# Side-chain edits in a minibinder against a DUF1307 protein

The target was a DUF1307 domain-containing protein from Erysipelotrichaceae.

Target sequence: MKKFLAFACAAVLLAGCGSSEPKKETKTCSMEEAGMKMSIKMDAEDDVIKKMEMSYVFPGSMLGGDVSKLKEDDLKTMGDAVLSQLGIKEGEGIAAVFKADGKDLKATINIDLTKADTDILKKQFKMEGNTKNIKLSETVKSGEADGATCK

Starting minibinder: SKEALDEAARGKNLFEVTVLQWRYYAPRMLRKLRALLRLIDRKAAEQGGGPPDFSPADKAEFARLLMAPDD

Co-folded model of the target and the binder:
């Protein structure tokens, strides 16, 4: 009857199995096009992108003027026009800021894919498929194949 | 064109779409921002330097420059 006692002990030990935490990862893919810089910072859990930060930089050297001299109201008017031209409207899970950064102009868009409306994500950002299941690894691989630097 | 952009973006992943949109909009916005900055600098010089004051006519021209089709 020794096998009966060993079986009972093994069953007790198995009842104590723990859980695992989701694997978190952050990647930033960047590219320069015609002197203008863009980047996408992506925060993922178990390879699923949860948050994004898109950054777009218009260098002062290409603007031909000193944006640091603009009144705050004039800069806001320019920013509203840039965001409108890009088809970006703020809402739940979508925040956008346009500002001067030294002599450069910078647009930053933050997207929480867990909160943002799926129809808005598809319309404004041309996302396809399940916007709550976009894979970081596939996005990074595609970005590098398209000439981006991802870190 | 926007129609060509929308067609090119179909079936693309998130990064590819972002690059396509950037390639389309960035140079168009750069031209508009340059034109606006030149106008602002000209008005500042006319008013003795510093941040310029704009008339209602000037503000209407800003809206035309920023919202006009660029194709």

Every structure and binding outcome described here was predicted by computation, not measured.

1. The first round combined F15W and P51E, and predicted affinity increased. In the binder's second helix, Phe15 had rested against the target's Cys29, Met31, Ile40, Gly143 and Ala148. Tryptophan kept these partners, reached Met38 and Ser142, and formed a hydrogen bond to Asp146, which a phenyl ring cannot offer. Loop position 51 lay against target Lys71 before and after. The indole seemed the likelier source of the gain, although the edits were not separated here. This variant became the parent.

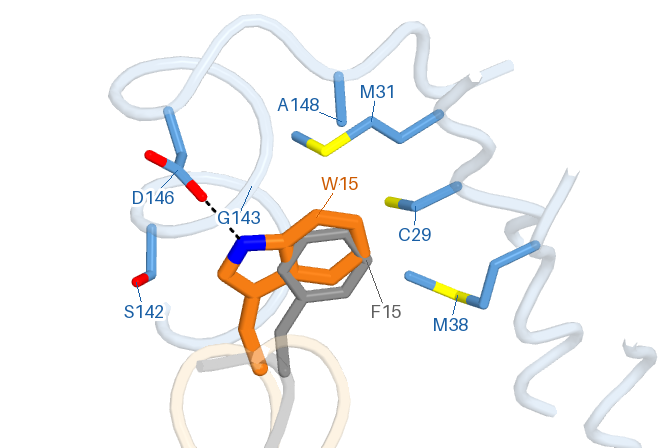
F15W, with the old side chain gray, the new one orange, and target residues including Met31, Met38 and Asp146 blue. Only one of the repeated predictions is pictured each time, with dashes for its possible hydrogen bonds; some don't hold up in repeat predictions, and the text doesn't count them.

2. With E51P and K59R, predicted affinity stayed about the same. The restored proline left target Lys71 and only grazed Lys69. In the binder's third helix, Arg59 turned a marginal contact with target Asp74 into a salt bridge. The exchange brought no net benefit, and the parent was kept.

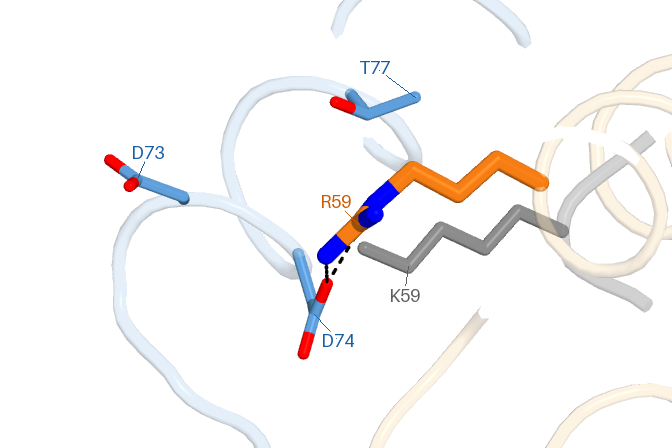
K59R beside target Asp73, Asp74 and Thr77.

3. W22F was expected neither to help nor to hurt. The smaller ring, in the second helix, still met the target's Met36, Lys37, Met38 and Tyr56 but gave up Met31, Glu32 and Glu33. Binder Val19 picked up the Met31 contact, perhaps compensating. Either aromatic residue appeared adequate, and the parent retained tryptophan.

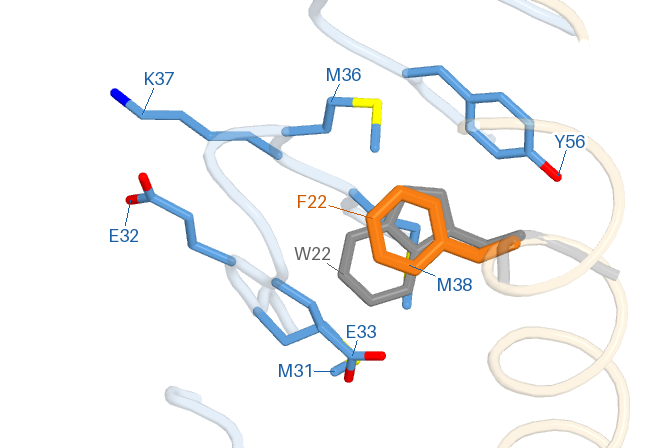
W22F among target residues including Met31, Glu33, Met36 and Tyr56.

4. The variant carrying L14D and V19M was predicted to bind far worse and was dropped. Binder Leu14 had occupied a largely nonpolar site formed by the target's Ile40, Met52, Met127, Ile134 and Thr139, whereas Val19, further along the second helix, made only glancing contacts. The variant could not be placed reliably, so its contacts were unknown. The cost of burying a carboxylate at position 14 was a plausible cause, though Met19 may have contributed.

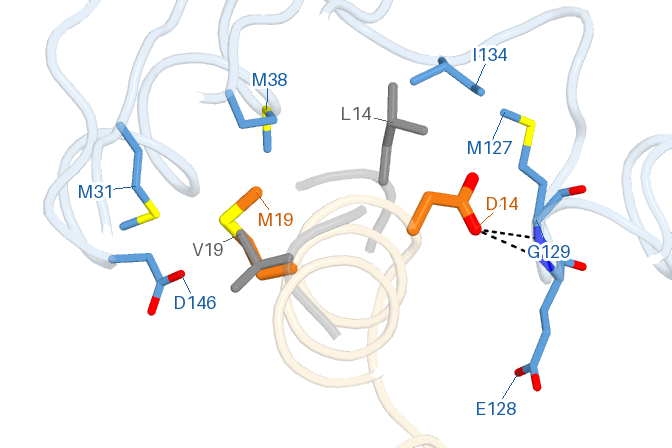
L14D and V19M with target residues including Met38, Met127, Ile134 and Asp146.

5. G11Y and W15G together decreased predicted affinity sharply. In the parent, the backbone of loop residue Gly11 was hydrogen-bonded to target Glu128, and Trp15 filled the broad site around target Met31 and Asp146. No dependable model of the new complex emerged. Removing the indole probably emptied that site, and tyrosine may have strained the loop. Neither edit was kept.

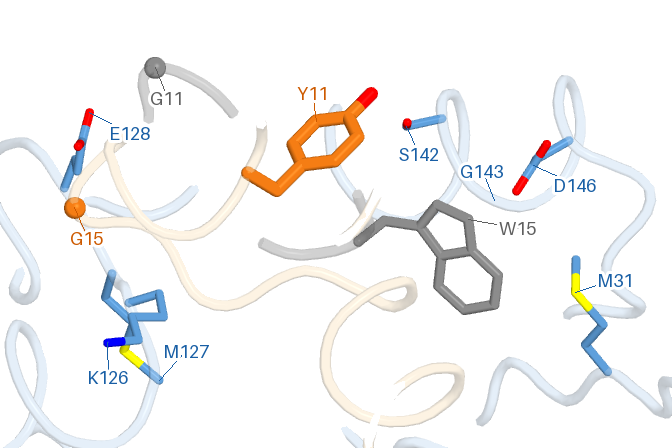
G11Y and W15G laid onto the parent's pose, near target Met31, Glu128 and Asp146.

6. Pairing E51P with M67E made no appreciable difference to predicted affinity, so the parent stood. Proline maintained the contact with target Lys71. In the third helix, Met67 had leaned on target Ala81, while the glutamate merely brushed Gln85. This second tolerated return to proline supported the inference that Trp15 mattered more in round 1.

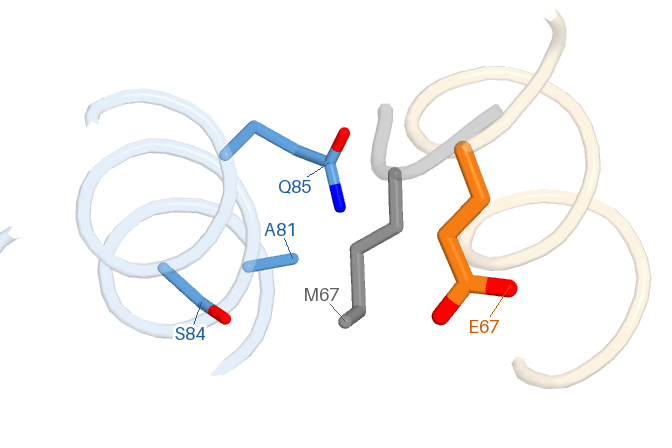
M67E near target Ala81, Ser84 and Gln85.

7. N13D with L14Y was expected to hurt and was set aside. Loop residue Asp13 preserved the asparagine's hydrogen bond to target Ser142. Tyr14 stayed in the leucine's site but lost target Thr139, and binder Ala9 parted from target Lys126. A bulky ring with a polar tip may have suited the site poorly, but the new charge at position 13 could also have been responsible.

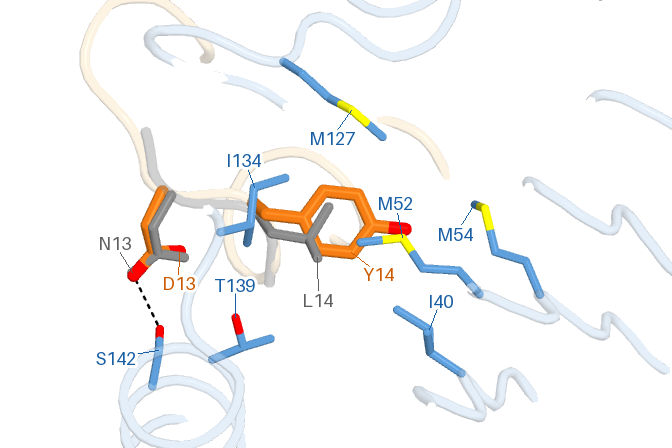
N13D and L14Y with target residues including Met52, Met127, Thr139 and Ser142.

8. After L37F and A68E, the design was predicted to bind about as well as the parent, which was retained. Phe37, in the second helix, kept the leucine's contacts with target Leu63, Gly65 and Val67 and added Leu70, suggesting room for a larger group. Binder loop position 68 scarcely reached target Gln85 in either form.

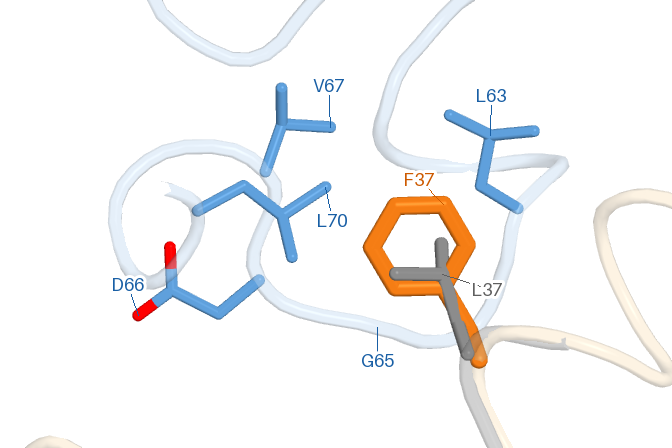
L37F beside target Leu63, Gly65, Val67 and Leu70.

9. I40K left predicted affinity essentially unchanged. Late in the binder's second helix, Ile40 had touched target Leu70. Lysine held that contact, lay against Lys69, hydrogen-bonded to its backbone and formed a salt bridge with Asp74. The cost of stripping water from the charged groups may have cancelled these gains. The edit was not adopted.

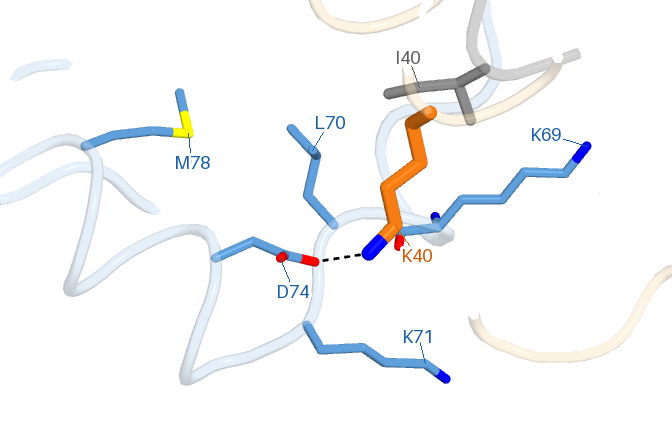
I40K with target residues including Lys69, Leu70 and Asp74.

10. I40V, at the same position, was predicted to bind better. Valine met target Lys69 in place of Leu70. The binder's Ala44 and Pro52 also settled against Lys69, and the Pro52 backbone gained a hydrogen bond to target Lys71. Since lysine had reached Lys69 without benefit, the advantage more probably came from a shorter side chain letting the helix end and adjoining loop approach the target. This design became the parent.

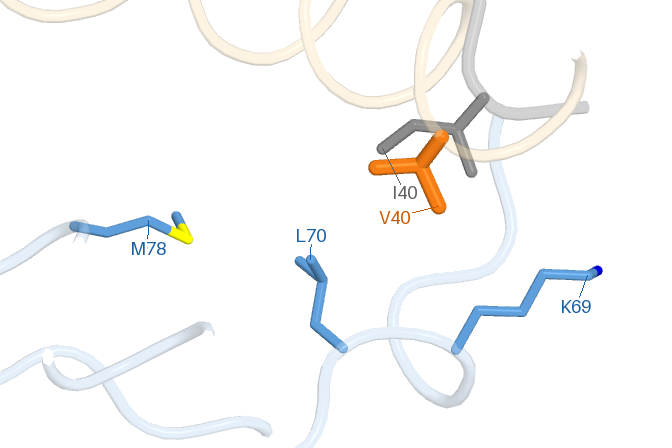
I40V near target Lys69, Leu70 and Met78.

11. Predicted affinity decreased with L30Q. Midway along the second helix, leucine had nestled against the target's Phe58 and Met62. Glutamine kept Phe58 but traded the packing against Met62 for a hydrogen bond to its backbone. An amide was apparently a poor substitute for hydrocarbon on this oily patch, and Leu30 stayed.

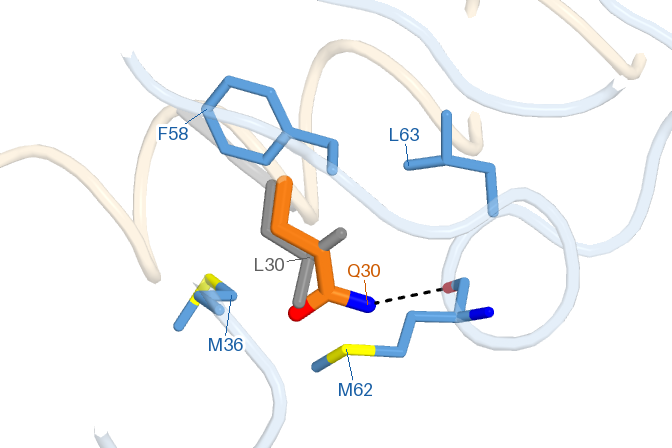
L30Q among target Met36, Phe58, Met62 and Leu63.

12. V17F was expected to hurt binding. Valine, early in the second helix, had lain against target Lys126, and the ring added Phe125. However, binder Ala9 lost target Lys126, binder Leu14 lost target Met127, and binder Gln21 lost its hydrogen bond to the backbone of target Gln124. The extra bulk seemed to displace its neighbours, and the parent kept valine.

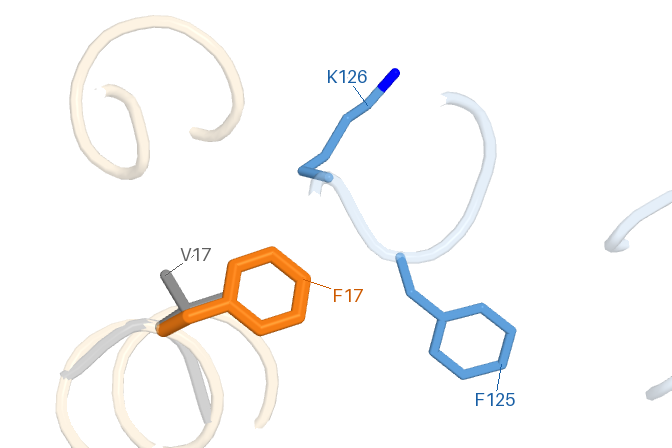
V17F beside target Phe125 and Lys126.

13. A9E and R23N gave a design predicted to bind worse, and it was not carried forward. In the first helix, Glu9 touched target Lys126 as alanine had, without forming a salt bridge. In the second, Arg23 had paired with target Glu33, which the shorter, neutral asparagine hardly reached. Losing that ion pair was the more evident explanation, although neither edit was tested alone.

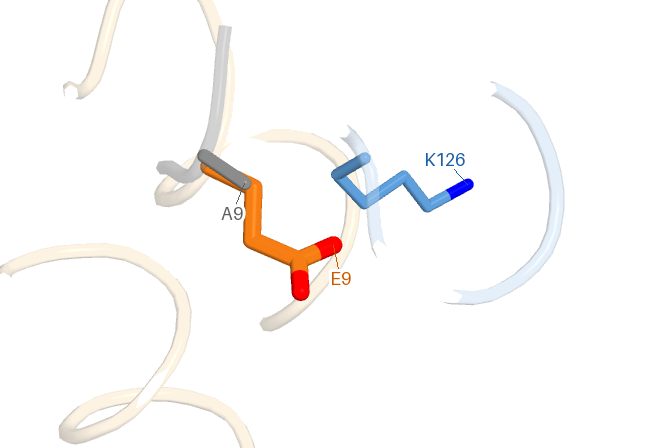
A9E next to target Lys126.

14. R10K was expected to have little effect. Both side chains at this loop position were positively charged, and both only skimmed target Glu128, so there was apparently little to gain or lose. The parent was unchanged.

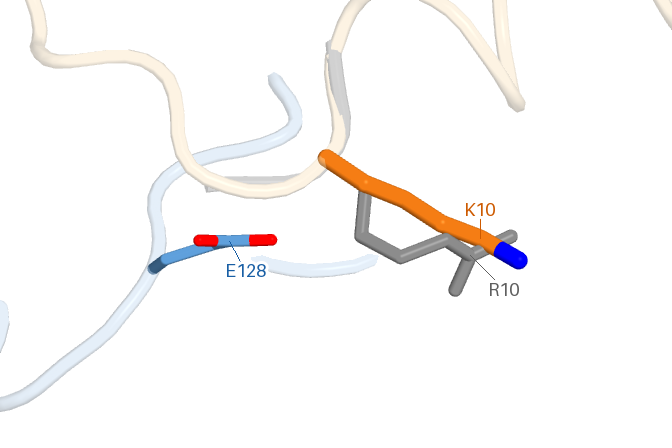
R10K near target Glu128.

15. When L33M was combined with L66Q, predicted affinity decreased. In the second helix, Met33 retained target Leu105 but exchanged the leucine's Phe58 and Leu63 contacts for Val82 and Phe98. In the third, position 66 moved from target Met78 to Val82, and its backbone hydrogen-bonded to Gln85. The binder's Ala44 and Pro52 also left target Lys69. Either edit could have shifted the fit, and both were discarded.

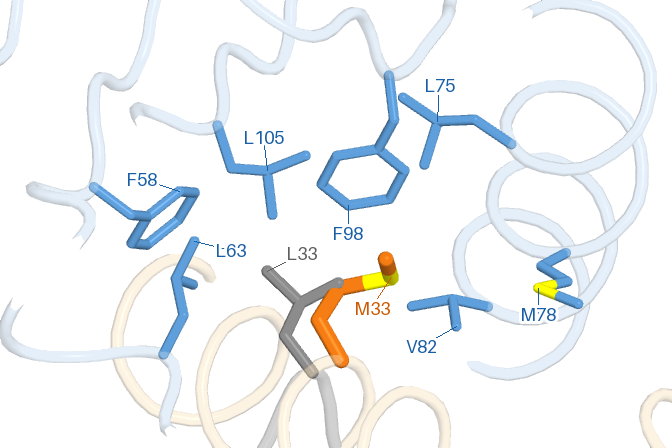
L33M among target residues including Phe58, Leu63, Val82, Phe98 and Leu105.

16. The E51A variant was predicted to bind much like the parent and did not replace it. Alanine touched target Lys69 instead of Lys71, while binder Asp53 formed a salt bridge with Lys71. Together with the proline variants, this suggested that the loop did not depend on a glutamate here.

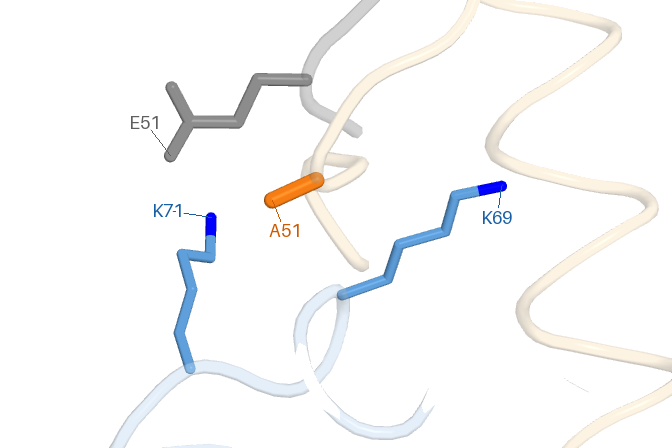
E51A with target Lys69 and Lys71.

17. V17D and L36M, both in the second helix, were expected to hurt greatly and were rejected. Met36 met target Met78 just as leucine had. Asp17 touched target Lys126 and Met127, but the salt bridge from binder Asp6 to Lys126 disappeared, as did the backbone hydrogen bond from binder Gly11 to target Glu128. These nearby losses pointed toward the new carboxylate, without clearing Met36.

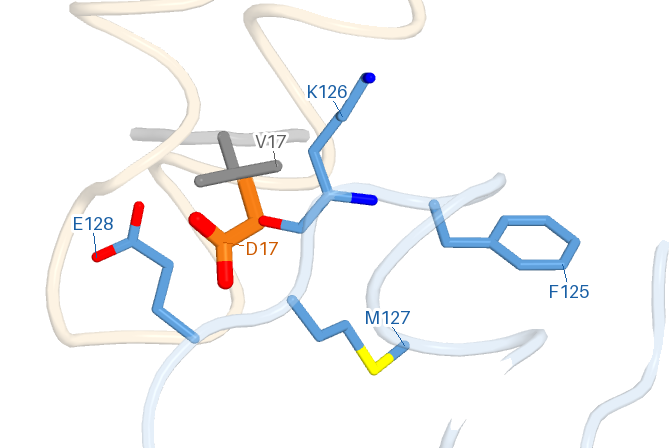
V17D beside target Phe125, Lys126, Met127 and Glu128.

18. Predicted affinity held steady with D6E. The longer acid in the first helix preserved the salt bridge to target Lys126 and added some packing against it. Either length seemed to serve, and Asp6 remained in the parent.

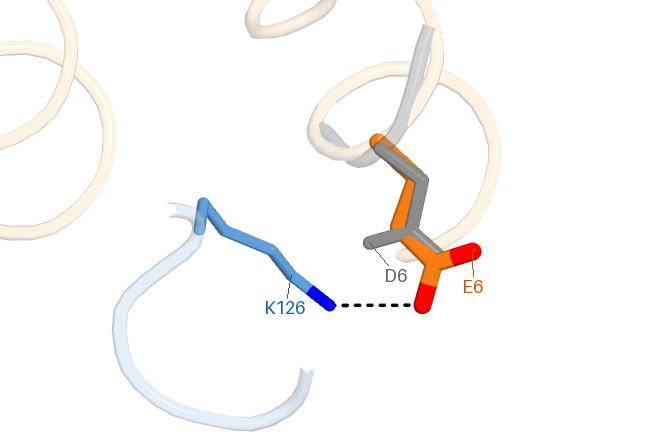
D6E next to target Lys126.

19. With K32L, the design was predicted to bind worse. Lys32, in the second helix, had made only slight contact with target Gln85, whereas leucine engaged Val82, Gln85 and Leu86. Meanwhile, the binder's Ala44 and Pro52 lost target Lys69, and its Gln21 switched backbone partners from target Gln124 to Phe125. As in round 15, new packing near Val82 may have drawn the binder away from a better overall fit. The edit was not kept.

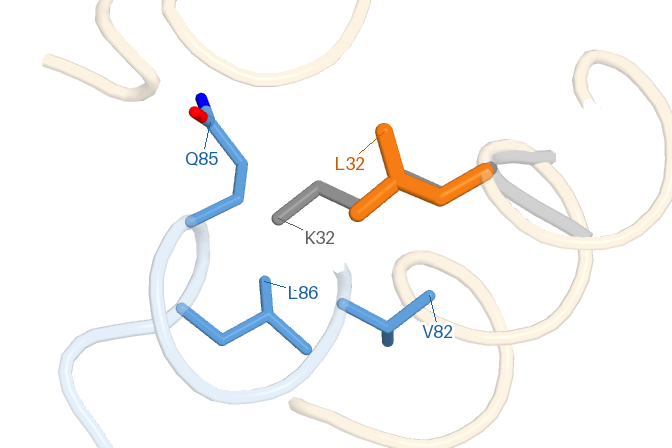
K32L near target Val82, Gln85 and Leu86.

The best design was the parent established in round 10, carrying F15W, I40V and P51E. It had a confidently modelled interface and was predicted to bind far better than the starting design.

Final sequence: SKEALDEAARGKNLWEVTVLQWRYYAPRMLRKLRALLRLVDRKAAEQGGGEPDFSPADKAEFARLLMAPDD

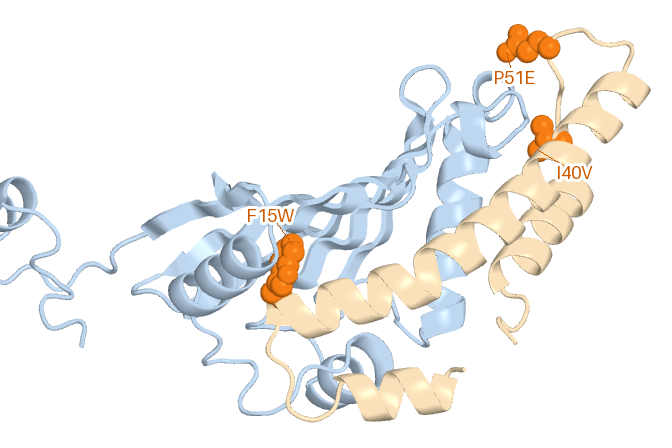
The final complex, with the target pale blue, the binder pale orange and the side chains that differ from the start as orange spheres.

Against this target, the predictions favored a binder whose second helix presented a closely fitted nonpolar face to a methionine-rich surface. That meant leucine at 14, tryptophan at 15, a compact valine at 17, an aromatic ring at 22, leucines at 30 and 33, and valine at 40. Around this face, they favored an acid at 6 for target Lys126, arginine at 23 for target Glu33, and backbone hydrogen bonds from the binder's Gly11 and Pro52. Positions 10, 37, 51, 59, 67 and 68 tolerated the alternatives tried. With the caution that several edits came in pairs, the predictions argued against acids at 14 or 17, glycine at 15, a polar amide at 30, bulky rings at 14 or 17, and leucine at 32. Added local contacts were no guarantee of higher predicted affinity, especially when contacts elsewhere were lost.